Q: The target is an anti-sigma factor antagonist from Peptoniphilaceae: MSFQIARQYDEDENLLVLKPKGELDITSTPDFKRVGEREYEKYKTDILINAEDLIYMDSTGLGAFIYLLKLCKDDNKKIKIINMKKSIRKLFTITQLDNLFIFEGEENE

The starting binder is a nanobody: EVQLVESGGGLVQTGDSLRLSCAASGSISSRNPMAWFRQAPGKQRELVARVGSGGKTDYADFAKVRFTISRDTAKQTVYLQMSSLRPEDTAVYYCAVTKHLHEYWGQGTQVTVSS

Backbone model:
């Protein structure tokens, strides 16, 4: 589907910002992983994922988050996720992967 | 987390000048674009002026001559100096800032220009 990912390096905070938009599933996960890995290797910083426009995610998408986390942990870097919809955040909670990421700006519906 | 508070609005007469202020709380730098928008009753919100990275400014056509945006980075404040006000400038004026690909908005300040 029409999956997009915006990216920004915040020089003031030395922070890589990624903003996925749309649905993160088997068809879009390769793009998310490729862009995330490429940007991370360029900057090697903590990552902030602004999930406000992420409308759907399945287990394939969850795997992509774990993939990026693995890259970051090797360099002692962290992933923070903001504005993720409650329904999508539940995928992390149900799988007990939620404590591997830092969640902020949580939206309750 | 960023919060914005606008001030300086009010009731003025045609031809008057007015300065709006927008103070930001939270961490903001000159690399975070700030802007003024306005919304008149029954109309869509429209850009008035923007100050971006490096201090570059951009104005809507109706504002180019009469309005000036400026920024005090030490105070984390953006200003809109409005001169030669007209009744059609009557609107709620909103401040906005973009950080981490997210737009933060103030609650707005009312400007009413009477004839």
């Amino acid at each position: 589907m029409s999956f997009q990912i915006a990216r920004q390096y915040d020089e003031d905070e030395n922070l890589l910002v990624l903003k996925p938009k749309g649905e993160l599933d088997i068809t879009s996960t390769p793009d998310f992983k490729r862009v995330g890995e490429r940007e991370y290797e360029k900057y090697k910083t903590d990552i902030l994922i602004n999930a406000e426009d992420l409308i759907y995610m399945d287990s394939t998408g969850l795997g992509a988050f774990i993939y990026l986390l693995k890259l970051c942990k090797d360099d002692n870097k962290k992933i923070k996720i903001i504005n993720m919809k409650k329904s999508i955040r539940k995928l992390f909670t149900i799988t007990q992967l939620d404590n591997l990421f830092i969640f902020e700006g949580e939206e309750n519906e | 987390e960023v919060q914005l508070v606008e001030s300086g609005g009010g009731l003025v007469q045609t031809g008057d000048s007015l300065r709006l202020s927008c103070a930001a709380s939270g961490s903001i730098s000159s690399r975070n674009p700030m802007a003024w928008f306005r919304q008149a009753p029954g109309k869509q919100r429209e850009l008035v002026a923007r100050v971006g990275s490096g201090g570059k400014t951009d104005y809507a056509d109706f504002a180019k001559v009469r309005f000036t945006i400026s920024r005090d980075t030490a105070k984390q404040t953006v200003y809109l100096q409005m001169s030669s006000l007209r009744p059609e400038d009557t609107a709620v004026y909103y401040c906005a800032v973009t950080k981490h690909l997210h737009e933060y908005w103030g609650q707005g300040t009312q400007v009413t220009v009477s004839s």

Where do they meet?

A: Every structure and outcome here is a computed prediction, with nothing measured experimentally. Numbering runs sequentially along each chain, without an antibody scheme.

The target offers a strand surface around Val17 and Leu48, beside an acidic stretch from Asp10 to Glu13. The binder's CDR3 loop lays His100 and Leu101 on the strands, flanked by Lys99 and His102. Its CDR1 loop meets the acidic stretch through Ser29 and Arg31.

Q: What does H100Y+L101M do?

A: His100 hydrogen-bonds to target Asp10 and Glu13 and rests on Val17 and Leu48; Leu101 covers target Ala6 to Gln8, Val17 and Lys19. The candidate scores above the start and becomes the working design. Tyr100 gives up the Asp10 bond but adds packing against target Glu13, Leu15 and Ile82, while Met101 adds Leu18 and a backbone hydrogen bond to Asn50. Fuller coverage of the strands probably helps, though neither substitution can be credited separately.

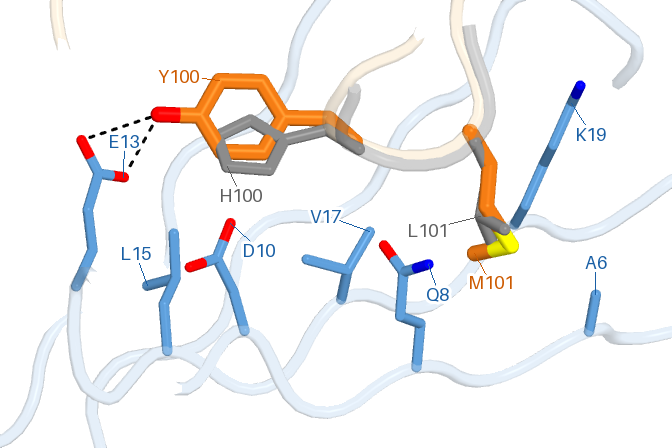
H100Y+L101M near target Glu13, Leu15 and Val17, with old side chains gray, new ones orange and target residues blue. Here and below, any dashes link polar atoms that lie close in one sampled model; only those that persist from model to model count as bonds in the text.

Q: And S27K+Y104F?

A: Ser27 grazes target Glu13, and Tyr104 grazes target Ile82. Predicted binding is about unchanged. Lys27 settles against Glu13, while Phe104 has no lasting contact.

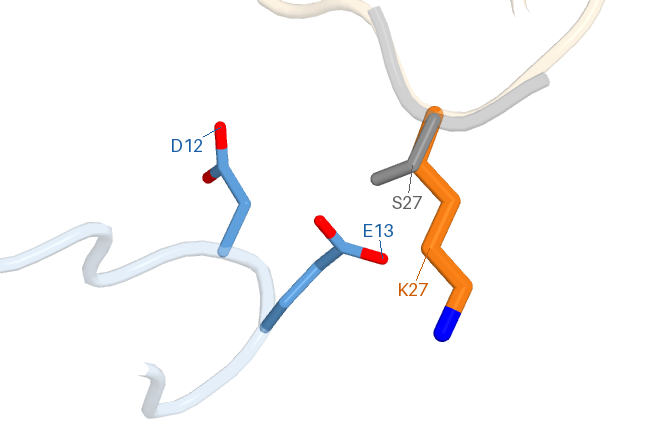
S27K beside target Asp12 and Glu13.

Q: What about K99F+Y100H?

A: Lys99 now forms a salt bridge with target Asp10, and Tyr100 spans Glu13 and the strands. This candidate is less likely to bind, by the model. Phe99 only brushes the acidic stretch, and His100 misses target Leu15 and Ile82. Either loss could be responsible.

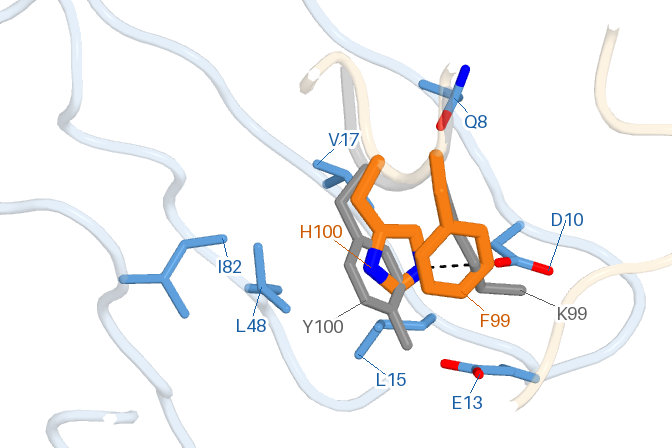
K99F+Y100H near target Asp10, Glu13, Leu15 and Ile82.

Q: How does S27R fare?

A: Ser27 has only marginal contact with target Glu13. The candidate scores level with the working design, which stays. Arg27 lies against Glu13 but forms no salt bridge.

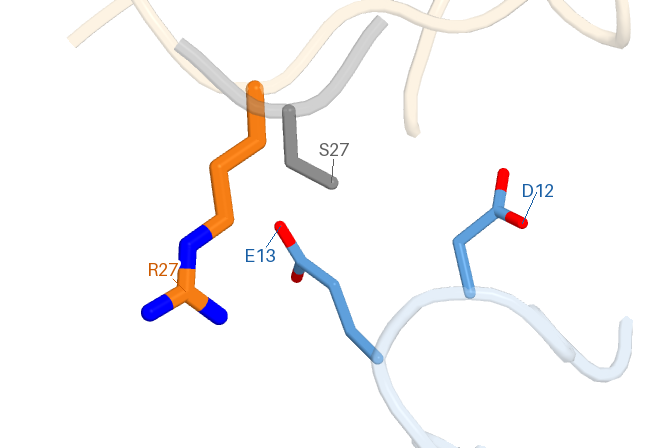
S27R beside target Asp12 and Glu13.

Q: What happens with Y100F?

A: Tyr100 hydrogen-bonds to target Glu13 and covers Leu15, Val17, Leu48 and Ile82. Phenylalanine scores far below it, and the model cannot place the binder reliably. Only the hydroxyl is removed, which suggests that a ring beside this acidic stretch needs a polar tip.

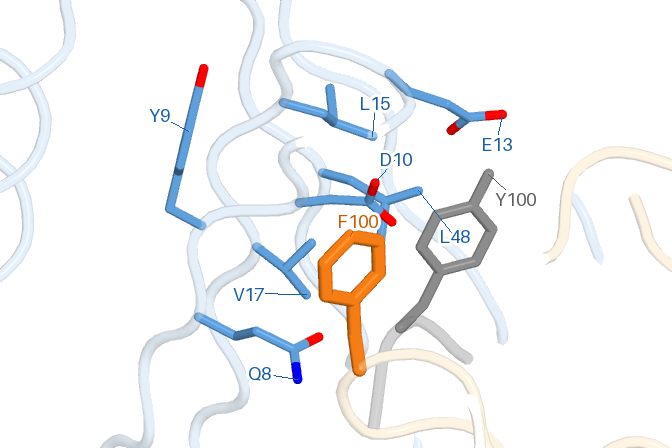
Y100F overlaid on the earlier pose, near target Glu13, Leu15 and Val17.

Q: And K99N?

A: Lys99 pairs with target Asp10. With asparagine, binding is much less likely by the model, and no dependable arrangement emerges. A shorter, neutral side chain cannot keep the salt bridge, which is the probable cause.

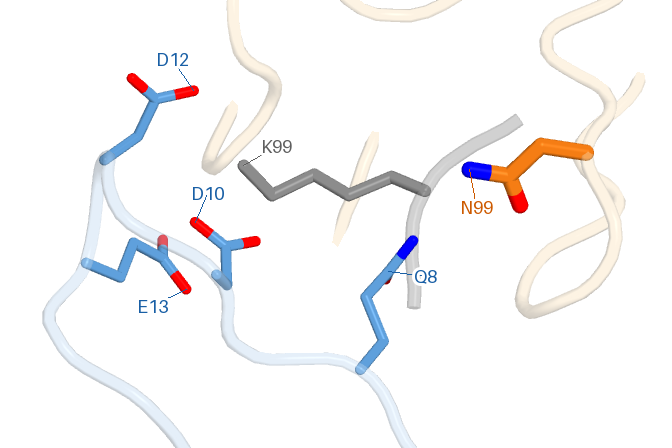
K99N overlaid on the earlier pose, near target Asp10 and Glu13.

Q: What does Y100N give?

A: Tyr100 links target Glu13 to the hydrophobic patch on the strands. The candidate scores below the working design. Asn100 keeps target Val17, Leu48 and the backbone bond to Asn50, but loses Glu13, Leu15 and Ile82. It costs less than phenylalanine, so polarity may matter here alongside size.

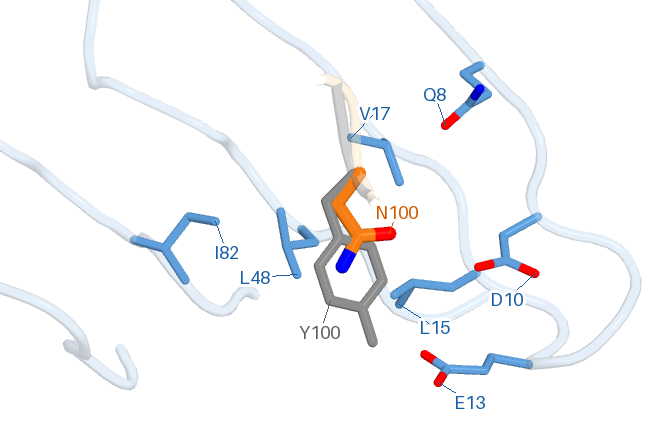
Y100N near target Glu13, Val17, Leu48 and Ile82.

Q: How about N32V?

A: Asn32 just brushes target Asp12. By the model, the substitution makes binding less likely. Val32 touches Asp12 just as lightly, while binder Arg31 loses its packing against target Glu11, so the harm may be indirect.

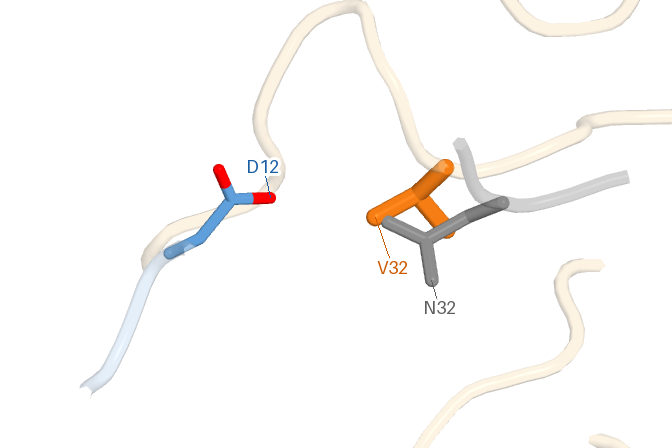
N32V beside target Asp12.

Q: What comes of R31V+Y100T?

A: Arg31 forms salt bridges with target Glu11 and Asp12, and Tyr100 covers the hydrophobic patch. The pair scores far below the working design, without a trustworthy structure. Losing charge and ring together probably hurts, but their shares are unknown.

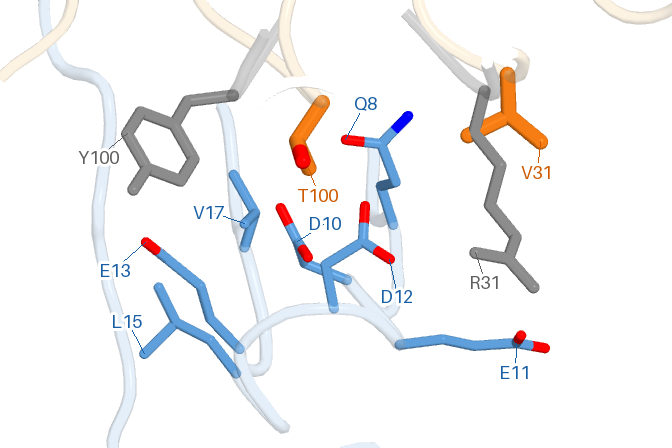
R31V+Y100T overlaid on the earlier pose, near target Glu11, Asp12 and Val17.

Q: And H102Y?

A: His102 hydrogen-bonds to target Glu52 and Asn83. Tyrosine scores below histidine here. It leans on both residues but bonds to neither, suggesting that bulk cannot replace well-placed polar atoms.

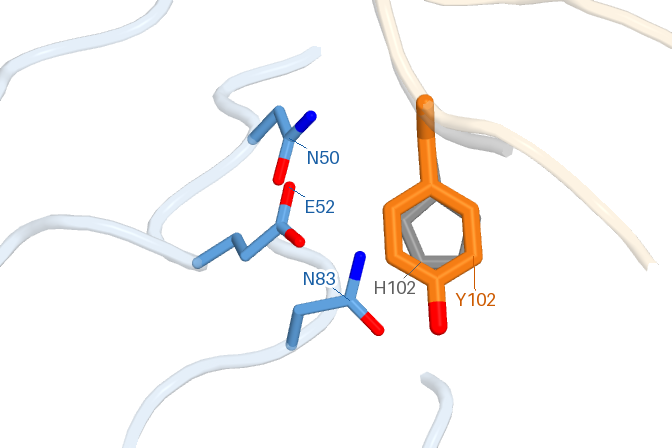
H102Y near target Asn50, Glu52 and Asn83.

Q: What about N32D+K99G?

A: Asn32 skims target Asp12, and Lys99 pairs with Asp10. The model finds this candidate far less likely to bind and leaves its placement uncertain. Adding an acid and removing a base plausibly both work against an acidic site.

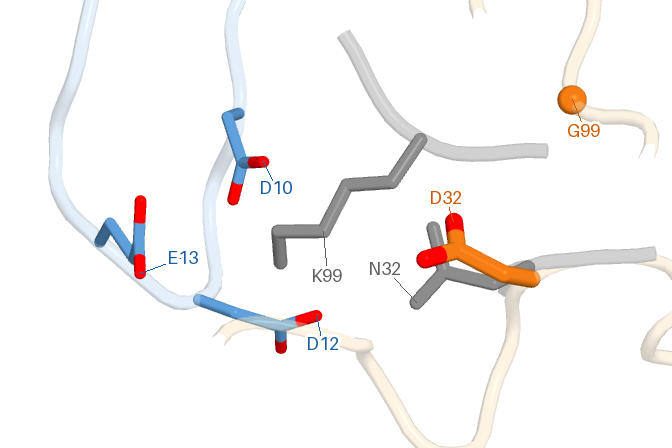
N32D+K99G overlaid on the earlier pose, near target Asp10, Asp12 and Glu13.

Q: How does M101F+E103Q do?

A: Met101 lies across target Ala6 to Gln8 and Val17 to Lys19; Glu103 has no stable contact. The result is far below the working design, with no reliable pose. A rigid ring may not fit where flexible methionine does, though Gln103 could contribute.

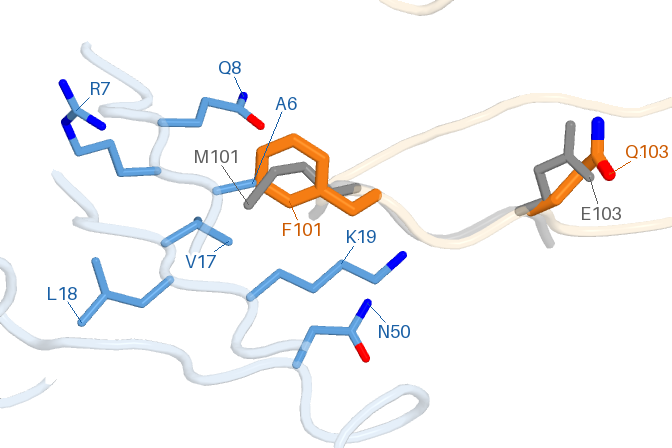
M101F+E103Q near target Ala6, Gln8, Val17 and Lys19.

Q: And S29I+K99N?

A: Ser29 hydrogen-bonds to target Asp12, and Lys99 bridges to Asp10. Predicted binding falls sharply, and the contacts are unresolved. K99N alone already does this, so little can be learned about Ile29.

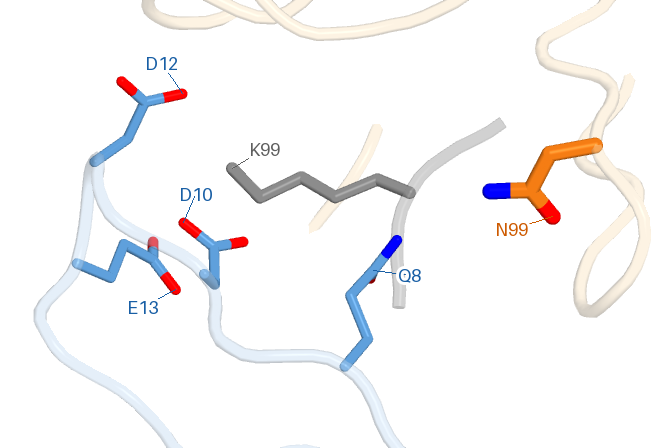
K99N overlaid on the earlier pose, near target Asp10, Asp12 and Glu13.

Q: What happens with S27T+Y100L?

A: Ser27 grazes target Glu13, while Tyr100 bonds to it and covers the strands. This candidate scores far below the working design and cannot be placed with confidence. Leucine, like phenylalanine, lacks a polar tip, a plausible cause although Thr27 is not ruled out.

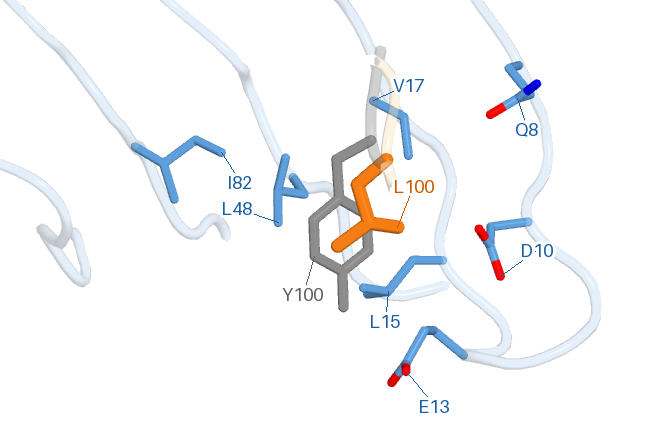
Y100L near target Glu13, Leu15, Val17 and Leu48.

Q: What does S27V do?

A: Ser27 hardly reaches target Glu13. With valine the binder is more likely to bind, by the model, and this becomes the working design. Val27 sits against Glu13, and binder Lys99 gains a salt bridge to it, although His102 loses its bond to target Asn83. Lysine and arginine also pack here without benefit, so the gain may come from compact valine favoring that bridge.

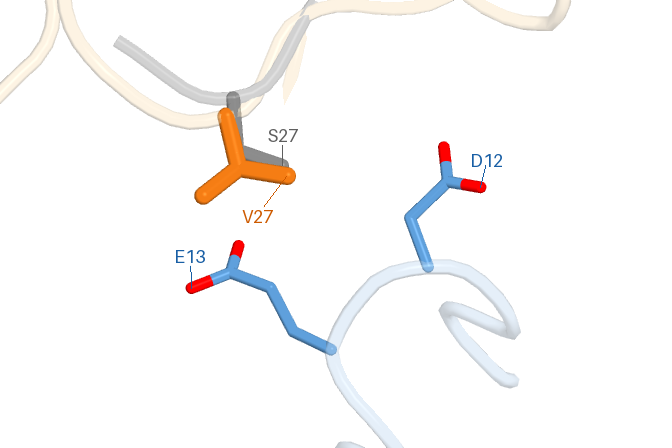
S27V beside target Asp12 and Glu13.

Q: How about T98I?

A: Thr98 makes no persistent contact with the target. The prediction barely moves, so the substitution is left out. Ile98 finds no steady partner either.

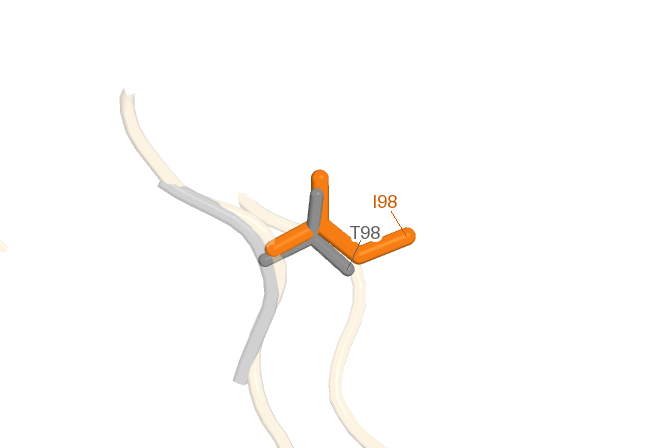
T98I, with no target residue close enough to draw.

Q: And S29K+M101V?

A: Ser29 bonds to target Asp12, and Met101 stretches across the strands. By the model, binding becomes far less likely, with no credible pose. Valine may be too short to replace methionine, or lysine may disrupt the Asp12 contact; this pair cannot distinguish them.

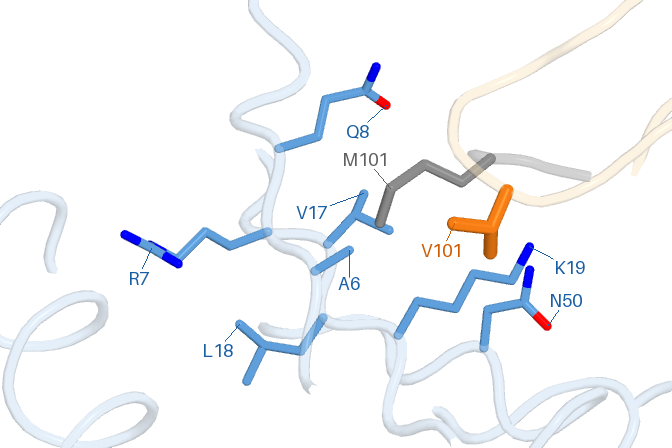
M101V overlaid on the earlier pose, near target Ala6, Val17 and Lys19.

Q: What about T98I+E103K?

A: Neither Thr98 nor Glu103 touches the target consistently. The candidate scores above the working design and replaces it. The new residues make no steady contacts either, so contacts do not explain the gain. Since T98I alone is neutral, E103K seems responsible, by itself or with Ile98, perhaps by easing long-range repulsion from the acidic site.

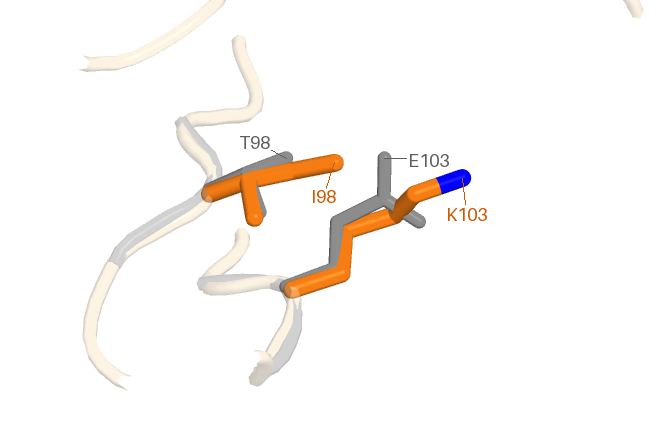
T98I+E103K, with no target residue close enough to draw.

Q: What does N32K give?

A: Asn32 lightly touches target Asp12. The candidate scores far below the working design. Lys32 forms salt bridges with target Asp10 and Asp12, but binder Lys99 loses Asp10 and Val27 leaves Glu13. The new lysine appears to displace more useful interactions.

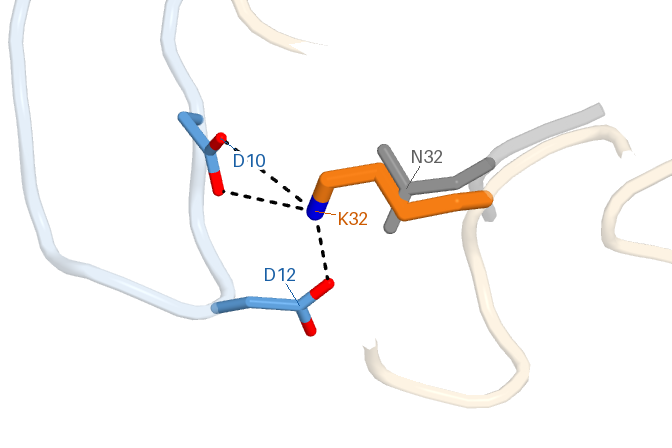
N32K beside target Asp10 and Asp12.

Q: Which design comes out best?

A: The one carrying S27V+T98I+H100Y+L101M+E103K: EVQLVESGGGLVQTGDSLRLSCAASGVISSRNPMAWFRQAPGKQRELVARVGSGGKTDYADFAKVRFTISRDTAKQTVYLQMSSLRPEDTAVYYCAVIKYMHKYWGQGTQVTVSS

It scores far above the start, and its predicted interface is confident.

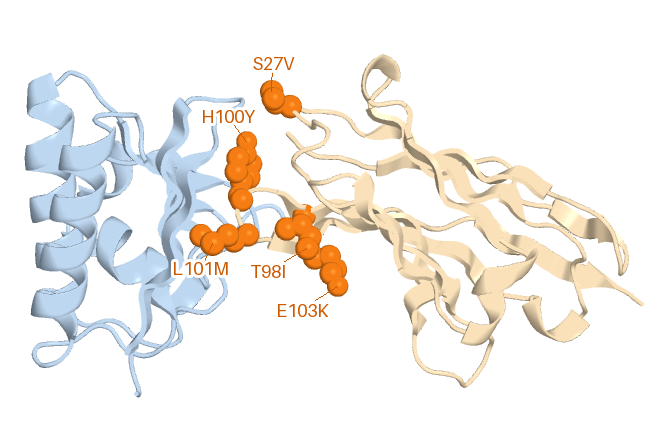
The final complex, target pale blue and binder pale orange, with side chains that differ from the start as orange spheres.

Q: What does this target want from a binder?

A: The predictions favor a CDR3 that covers the strands and bonds to their polar rim. Tyr100 supplies a ring for the hydrophobic patch and a hydroxyl for target Glu13, while flexible Met101 lies across the strands; both make backbone bonds to target Asn50. On either side, Lys99 pairs with target Asp10 and Glu13, and His102 bonds to target Glu52. Lysine appears preferable to glutamate at binder position 103.

In CDR1, they favor compact Val27 against target Glu13, with Ser29 bonding to Asp12 and Arg31 bridging Glu11 and Asp12, though Ser29 and Arg31 are never changed alone.

They disfavor a smaller or purely hydrophobic residue at binder position 100, losing the charge at 99, tyrosine at 102 and replacing Asn32. Phenylalanine and valine at 101 also look unfavorable, on paired evidence only. Even on this acidic site, added positive charge can lower predicted binding when it competes with an existing salt bridge.